# Reading an antibody interface with desulfoferrodoxin

The starting design is an antibody Fv that sits mainly against surface loops of its target, desulfoferrodoxin, with both chains making contact. Structures and binding effects alike are computed, so however plausible, they remain unmeasured predictions.

Target sequence: MTNKLDIFKCNVCGNIVEVVLSGGGELVCCNQPMELVVPKTSVESGEKHIPVLEENGDDKTVRVGSMPHPMEDEHYIQFIEVISKDQKWVKRKYLHPHEQPEMKFKCKCDKKFDAFAHCNLHGLWENKFEGENHNGQ

Starting design: VH: QVQLVQSGAEVKKPGASVKVSCKAFGYTLNNYFIHWVRQAPGQGLEWVGWISFKRGSTNYAQKFQGRVTMTRDTSISTAYMELSRLRSDDTAVYYCARSDVIGNLPLKYEYWGQGTMVTVSS VL: DIQMTQSPSSVSASVGDRVTIACRASQSIFISLNWYQQRPGKAPQLLIYAADSLYSGVPSRFSGSGSGTDFTLTINSLQPEDFATYYCQQSDISPRTFGGGTKLEIK

A model of the two together, with the target as the first chain:
């Protein structure tokens, strides 16, 4: 069963897909069901993976994480994704090794979005920004 | 089954170069890294560097920068490590190891070659 | 570079004993920590990856734990084939550094 904006992975070939619109079916890759990726919100040792938000008015910067994540050929953040809480828009920035692990964008959205980061080795991580980010902190 | 087979033992004089091969047998995807790890007699494991088998890009430990060159030939599924200006303290067993980076799978050395003894003596 | 400090450097133990080996990283590596076993004259063999995941075919008496900077390998009820040298290795960032090793010897 799929839901809009669910992320699935194939544990054989490594394909990662995002459900743009859900038909409710089962996703199959390499002759087996794809695995639903549940984002990690960090319970322990997530300081290099949890997206953090910096705001200066309408200027937003999402960084991964409070300690910079490695950006090497074998270990890097592959993309940062921001999804509005009402799911009306999605912004995704693909990253490559040796880039800064960050995404900058302009938005009059007052923290009405969630941020996600995907590490090629450690999977998907999220931060759902709530009142704690008042005044951009 | 993936199996890594390395070239045979080498005896070299100081100042010479050595080139060790690591051939993969069994089915493989091209999207993996070959790491080289050495072990001096009675000592621990020391990482030398890696080569991306798909891209040919490399990363070397600082200690070996300027003396090591890693290459691969995708047509025969073989990686190579060449170490130049050999010194007696380069005497070690040199292992190749494979890491697969597919999806969000953890980086691990699942497959190792049998090792190649390189002896540097005058 | 991330330094990996492994302790003890050697352990004497008997068949049936429980042994714990420690590995500490000089900075956080999340769970990017592997354990290898090396028998004399042989290449290392993977035991544990991602700090606590048991590699296929490895006996369940082996277990790993930890995250961040502090990690342990535990061997429950030692068997004769377990007398070998054990290495931790961080897989977070290049260079992929190893601990100094722990030699497990029969008492």

Numbering is sequential along each chain. Binder residues are marked heavy or light, and unmarked residues belong to the target. Both chains meet the acidic stretch E72, D73 and E74. CDR-H3 reaches toward K9, C13 and N120, while CDR-L1 lies against S45, H49 and H122.

## Round 1: heavy L105V, light S28H/S32H/R96E

Heavy L105 grazes N11, N120 and L121. Light S28 hydrogen-bonds to E47 and K48, light S32 bonds to H122, and light R96 forms salt bridges with E72 and E74. Do these substitutions make the binder stickier to the target?

No, it is predicted to be much less sticky and cannot be placed reliably. Charge repulsion at light 96 is plausible, but no single substitution can be blamed. The starting design remains the current lead.

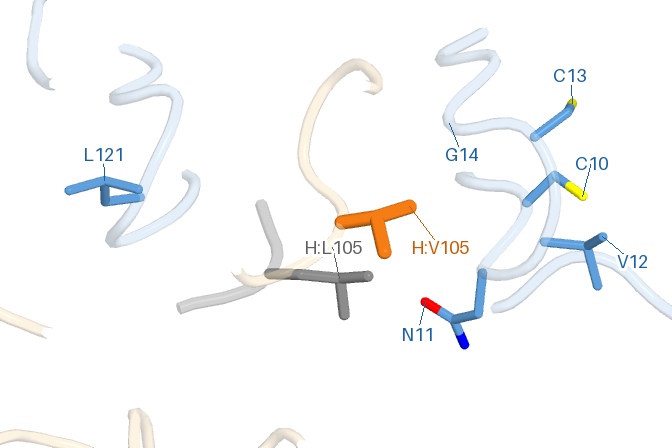
Heavy L105V near N11 and L121, with the old side chain gray, the new one orange and target residues blue. Each close-up shows one of several predicted models, with close polar atoms joined by dashes; only those that persist from model to model count as bonds in the text.

## Round 2: heavy V101T/I102L, light F30R/I93L

Heavy V101 skims E74 and N120, and heavy I102 rests on C13. Light F30 lies against S45, H49, H122 and W125, and light I93 against P70 and E72. Should this set go into affinity maturation?

No; it seems to undermine predicted binding severely. No dependable pose emerges, and the four effects cannot be separated.

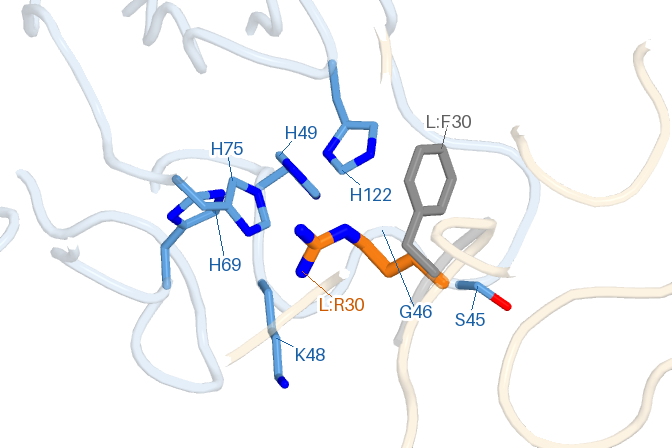
Light F30R, overlaid on the earlier design's pose, near S45, H49 and H122.

## Round 3: light R96F

Light R96 pairs its positive charge with E72 and E74. Does phenylalanine render the binder less effective at binding?

Yes, it is expected to be less effective, and its placement is uncertain. A neutral ring cannot form salt bridges, which probably explains the loss.

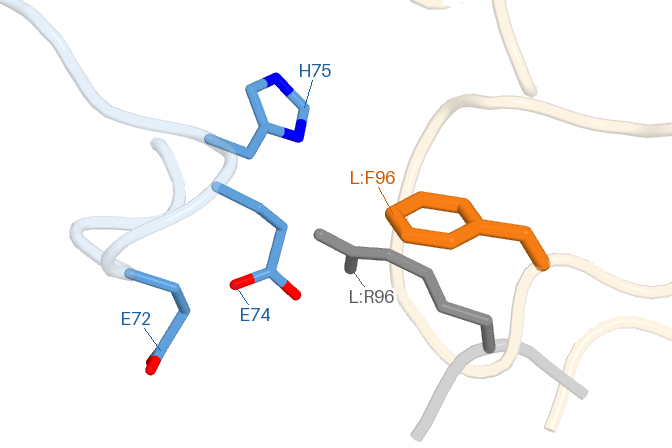
Light R96F beside E72, E74 and H75.

## Round 4: light S32G

Light S32 hydrogen-bonds to H122. Does glycine make the binder stickier?

No, much less sticky by prediction, with no trustworthy pose. Losing the hydroxyl may cost that bond, and glycine may also loosen the loop.

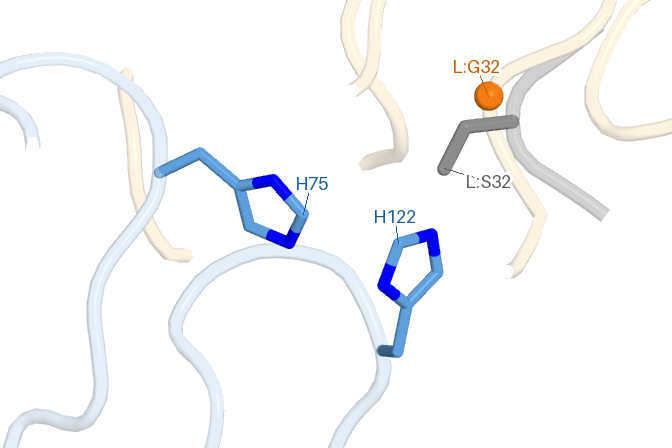
Light S32G, overlaid on the earlier design's pose, near H75 and H122.

## Round 5: heavy G103N

Heavy G103, in CDR-H3, only brushes G14 and N120. Should asparagine go into affinity maturation?

Yes; it seems to boost predicted binding greatly, and this variant becomes the current lead. Heavy N103 hydrogen-bonds to Q78 and the G14 backbone while nestling against G14 and I16. Neighbouring heavy N104 gains bonds to K9 and H118. The amide likely fills unused space where polar partners are available.

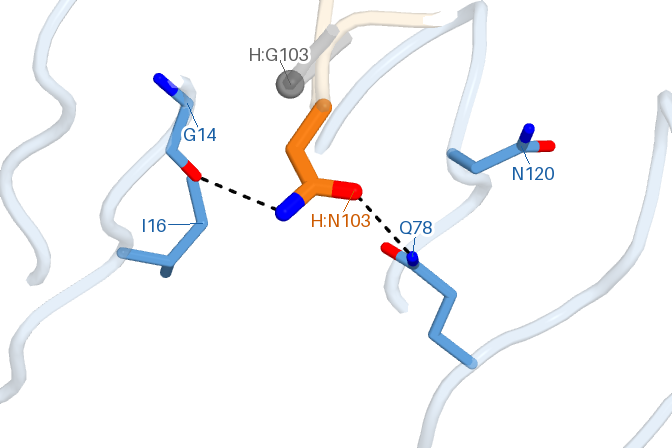
Heavy G103N among G14, I16, Q78 and N120.

## Round 6: heavy V101N/L105Q, light D92E/I93L

Heavy V101 and heavy L105 make only glancing contacts, both including N120. Light D92 pairs with K48 and bonds through its backbone to H75, while light I93 rests on E72. Does this set render the binder less effective?

No, it is modelled as more effective, and all four substitutions enter the current lead. Heavy Q105 bonds to the backbones of N11 and N120, while heavy N101 stays marginal. Light E92 and light L93 keep the old contacts and add P70. The new bonds may outweigh those lost elsewhere to D73 and H118, though credit belongs to the set.

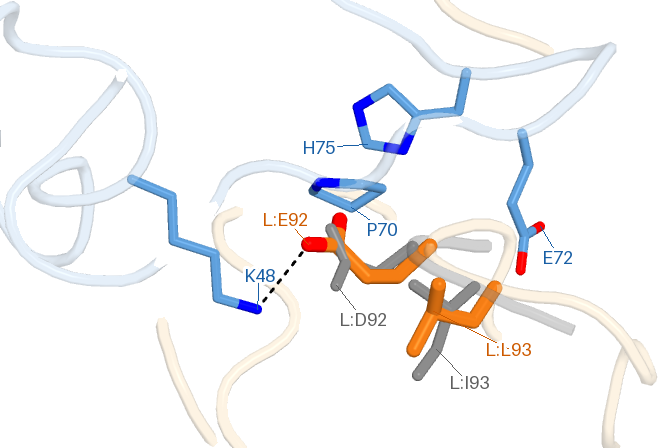
Light D92E/I93L near K48, P70, E72 and H75.

## Round 7: heavy S99R

Heavy S99, in CDR-H3, hydrogen-bonds to E74. Does arginine make the binder stickier?

Yes, it is predicted to be stickier and becomes the current lead. Heavy R99 forms a salt bridge with E74, which heavy W50 now also engages. Matching this negative charge probably outweighs a few contacts lost elsewhere.

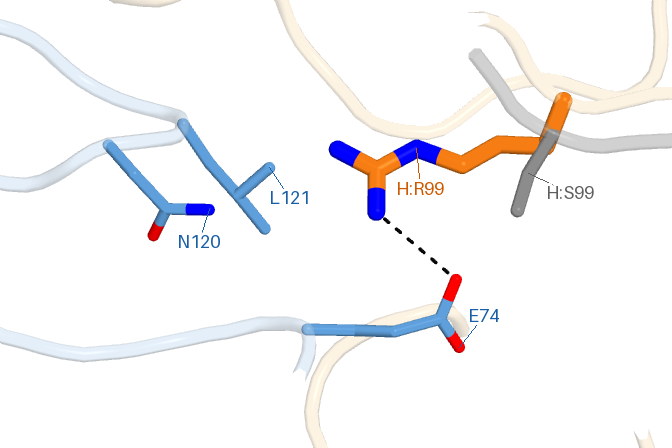
Heavy S99R near E74, N120 and L121.

## Round 8: heavy N103V

Heavy N103 engages G14, I16 and Q78. Should valine go into affinity maturation?

No; it seems to undermine computed binding sharply. Heavy V103 merely grazes G14. Its branched, nonpolar side chain cannot replace the amide's hydrogen bonds, a likely cause.

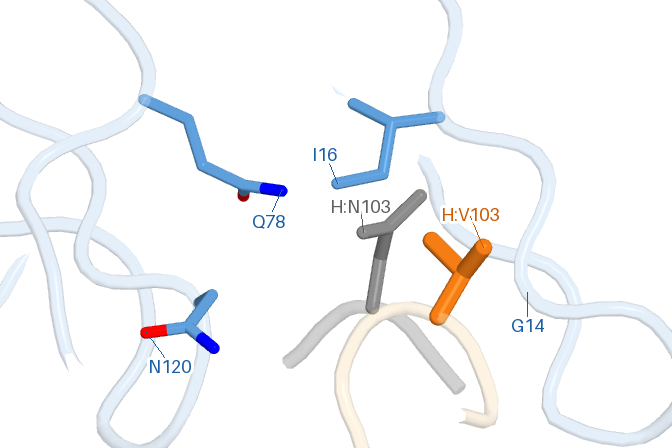
Heavy N103V among G14, I16 and Q78.

## Round 9: heavy N104S

Heavy N104 lies against K9 and G123 and hydrogen-bonds to both and to N120. Does serine render the binder less effective?

Yes, far less effective in the prediction. Heavy S104 keeps only the backbone bond to N120, and heavy R99 loses its salt bridge. Serine is probably too short to reach the other partners.

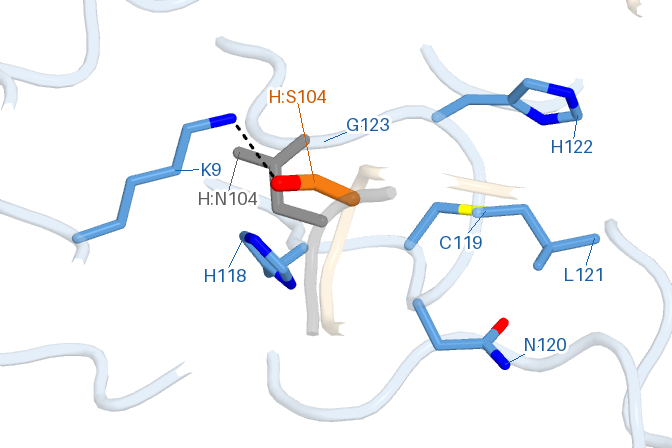
Heavy N104S near K9, N120 and G123.

## Round 10: heavy Q105N

Heavy Q105 bonds to the backbones of N11 and N120. Does asparagine make the binder stickier?

No, it is expected to be much less sticky. Heavy N105 rests on N11 but makes neither bond, and heavy R99 again loses its salt bridge. The amide apparently needs glutamine's extra carbon of reach.

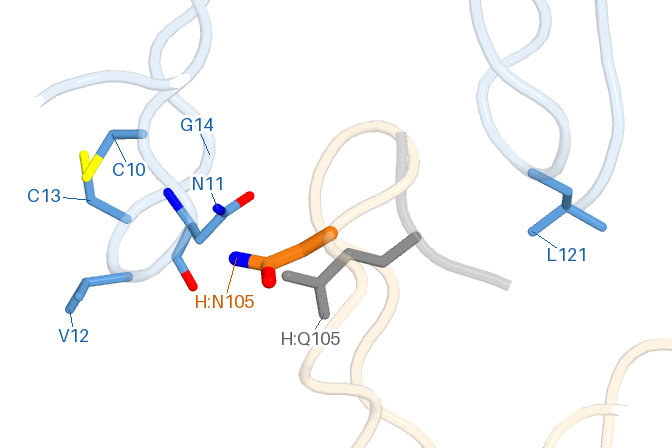
Heavy Q105N near N11, V12 and L121.

## Round 11: light F30L

Light F30, in CDR-L1, now sits against V43, S45, G46, H49, H122 and W125. Should leucine go into affinity maturation?

No; predicted binding falls steeply. Light L30 scarcely reaches S45 and H49, and light I31 loses contact with H122. Leucine seems unable to cover the surface that a flat ring does.

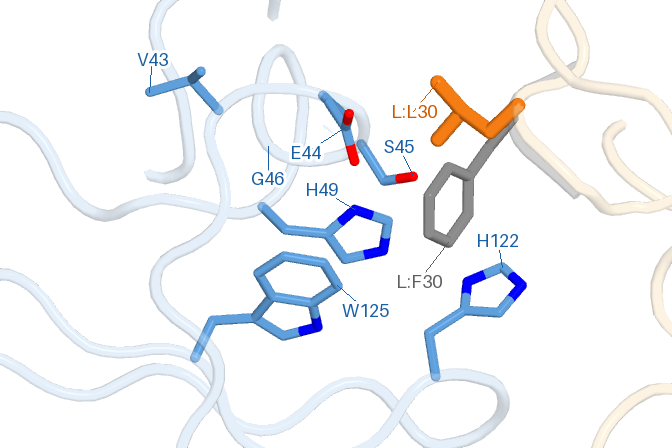
Light F30L near S45, H49, H122 and W125.

## Round 12: heavy F33P/P106K, light I31D/L93I

Heavy F33 rests on E74, and heavy P106 skims L121. Light I31 meets H122, and light L93 meets P70 and E72. Does this set render the binder less effective?

Yes, it is computed to be far less effective. The pose shifts: heavy K106 bonds to L121 and H122 and heavy P33 still meets E74, but light D31 hardly reaches H122, light I93 loses E72, and the heavy R99 salt bridge breaks. The new bonds apparently cannot offset the wider disruption.

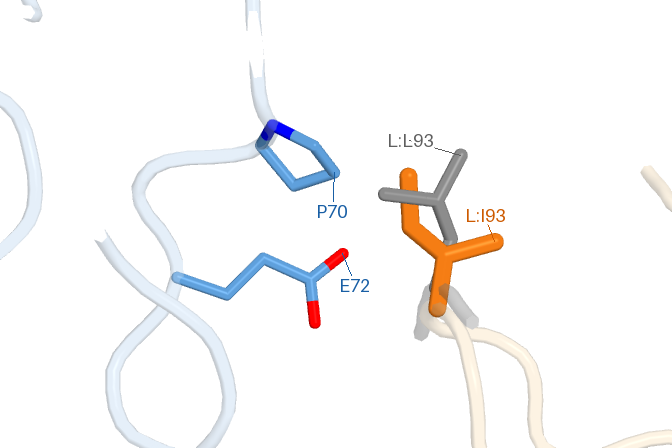
Light L93I beside P70 and E72.

## Round 13: heavy R99T/P106K, light F30W/S94D

Heavy R99 pairs with E74, heavy P106 brushes L121, light F30 occupies the patch around H49, and the light S94 backbone bonds to E72. Do these substitutions make the binder stickier?

No, much less sticky by prediction, with no reliable placement. Removing a positive charge and adding a negative one beside the acidic stretch may hurt, as may the larger ring, but none is tested alone.

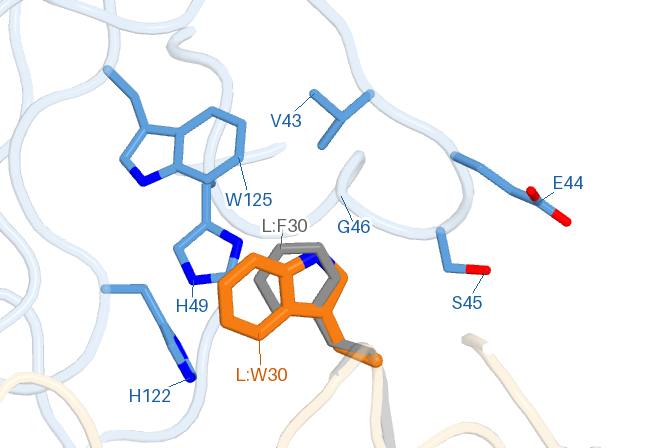
Light F30W, overlaid on the earlier design's pose, near H49, H122 and W125.

## Round 14: light F30M

The ring of light F30 spans the patch from V43 across to H122 and W125. Should methionine go into affinity maturation?

No; it seems to undermine modelled binding. Light M30 lies against S45, K48 and H49 but misses H122 and W125, suggesting that a flexible chain only partly replaces the ring.

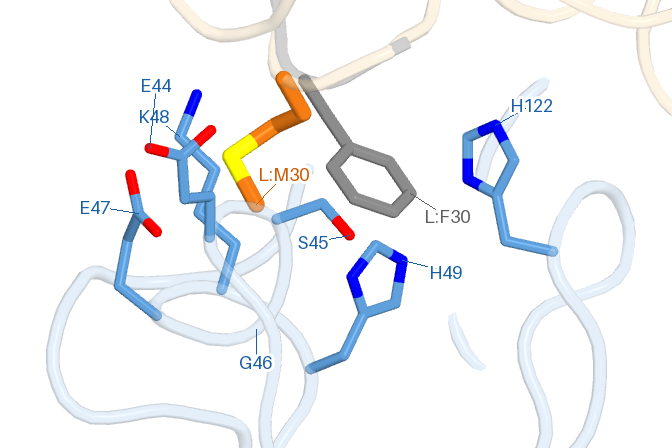
Light F30M near S45, K48 and H49.

## Round 15: heavy F33T/N103A/Q105Y, light L93F

Heavy F33 meets E74, heavy N103 bonds to G14 and Q78, and heavy Q105 bonds to N11 and N120. Light L93 rests on P70 and E72. Does this set render the binder less effective?

Yes, it is predicted to be far less effective, and its pose is unresolved. Removing both amides is a plausible cause given rounds 8 and 10, though the other substitutions may contribute.

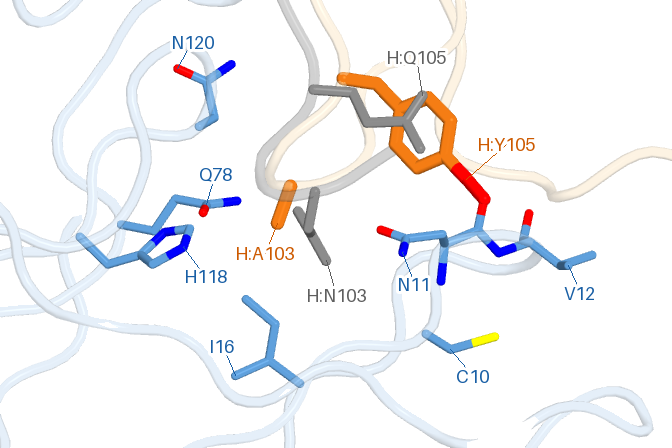
Heavy N103A/Q105Y near N11, I16, Q78 and N120.

## Round 16: light F30Y

Light F30 touches the rings of H49, H122 and W125, along with V43, S45 and G46. Does tyrosine make the binder stickier?

No, it is computed to be about equally sticky, so the current lead keeps phenylalanine. Light Y30 meets the same residues, suggesting that the shared ring matters and the hydroxyl adds little.

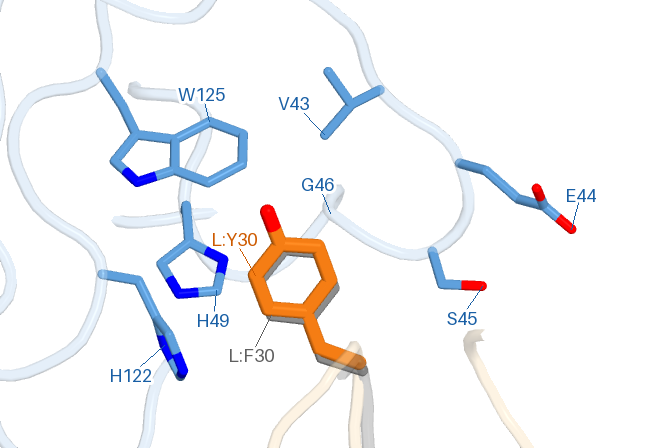
Light F30Y near V43, H49, H122 and W125.

## Round 17: light F30N

Light F30 lies between the S45 loop and the aromatic residues around H122. Should asparagine go into affinity maturation?

No; it seems to weaken predicted binding. Light N30 only brushes S45, again pointing to lost ring packing. The contacts do not explain why leucine costs more.

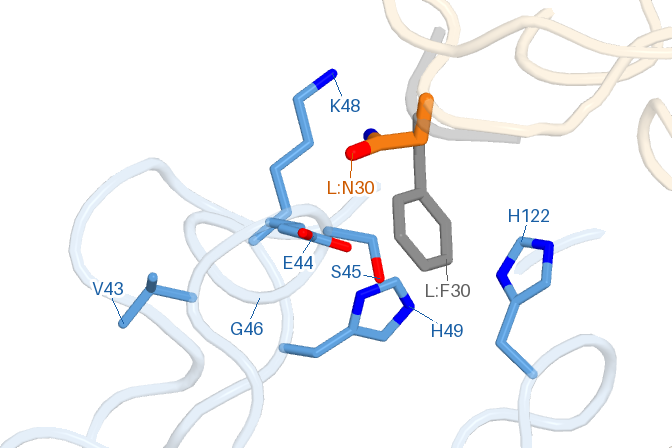
Light F30N near S45, H49 and H122.

## What this target wants from a binder

The best design comes from round 7 and carries heavy S99R/V101N/G103N/L105Q and light D92E/I93L. It is predicted to bind far better than the start, with a confidently modelled interface.

Final design: VH: QVQLVQSGAEVKKPGASVKVSCKAFGYTLNNYFIHWVRQAPGQGLEWVGWISFKRGSTNYAQKFQGRVTMTRDTSISTAYMELSRLRSDDTAVYYCARRDNINNQPLKYEYWGQGTMVTVSS VL: DIQMTQSPSSVSASVGDRVTIACRASQSIFISLNWYQQRPGKAPQLLIYAADSLYSGVPSRFSGSGSGTDFTLTINSLQPEDFATYYCQQSELSPRTFGGGTKLEIK

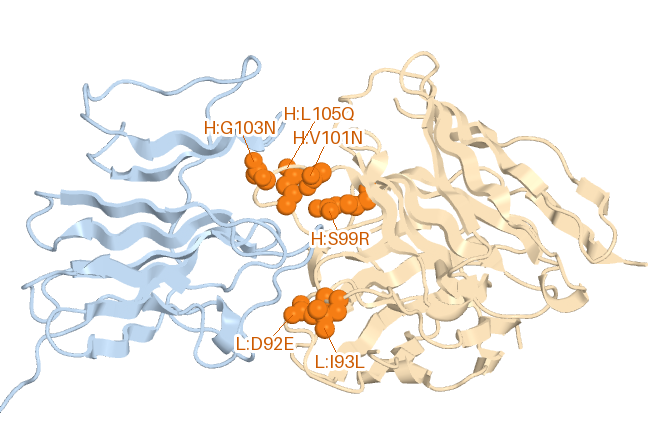
The whole final complex, with the target pale blue, the binder pale orange and side chains that differ from the start as orange spheres.

In CDR-H3, the predictions favor amides of matching length: asparagine at heavy 103 and 104 and glutamine at heavy 105, all bonding to target backbone. Facing acidic E74, they favor arginine at heavy 99 and light 96. In CDR-L1, they favor phenylalanine or tyrosine at light 30, against H49, H122 and W125, and serine over glycine at light 32.

They disfavor valine or glycine at heavy 103, shorter side chains at heavy 104 or 105, loss of positive charge beside the acidic stretch, and nonaromatic residues at light 30, even hydrophobic ones.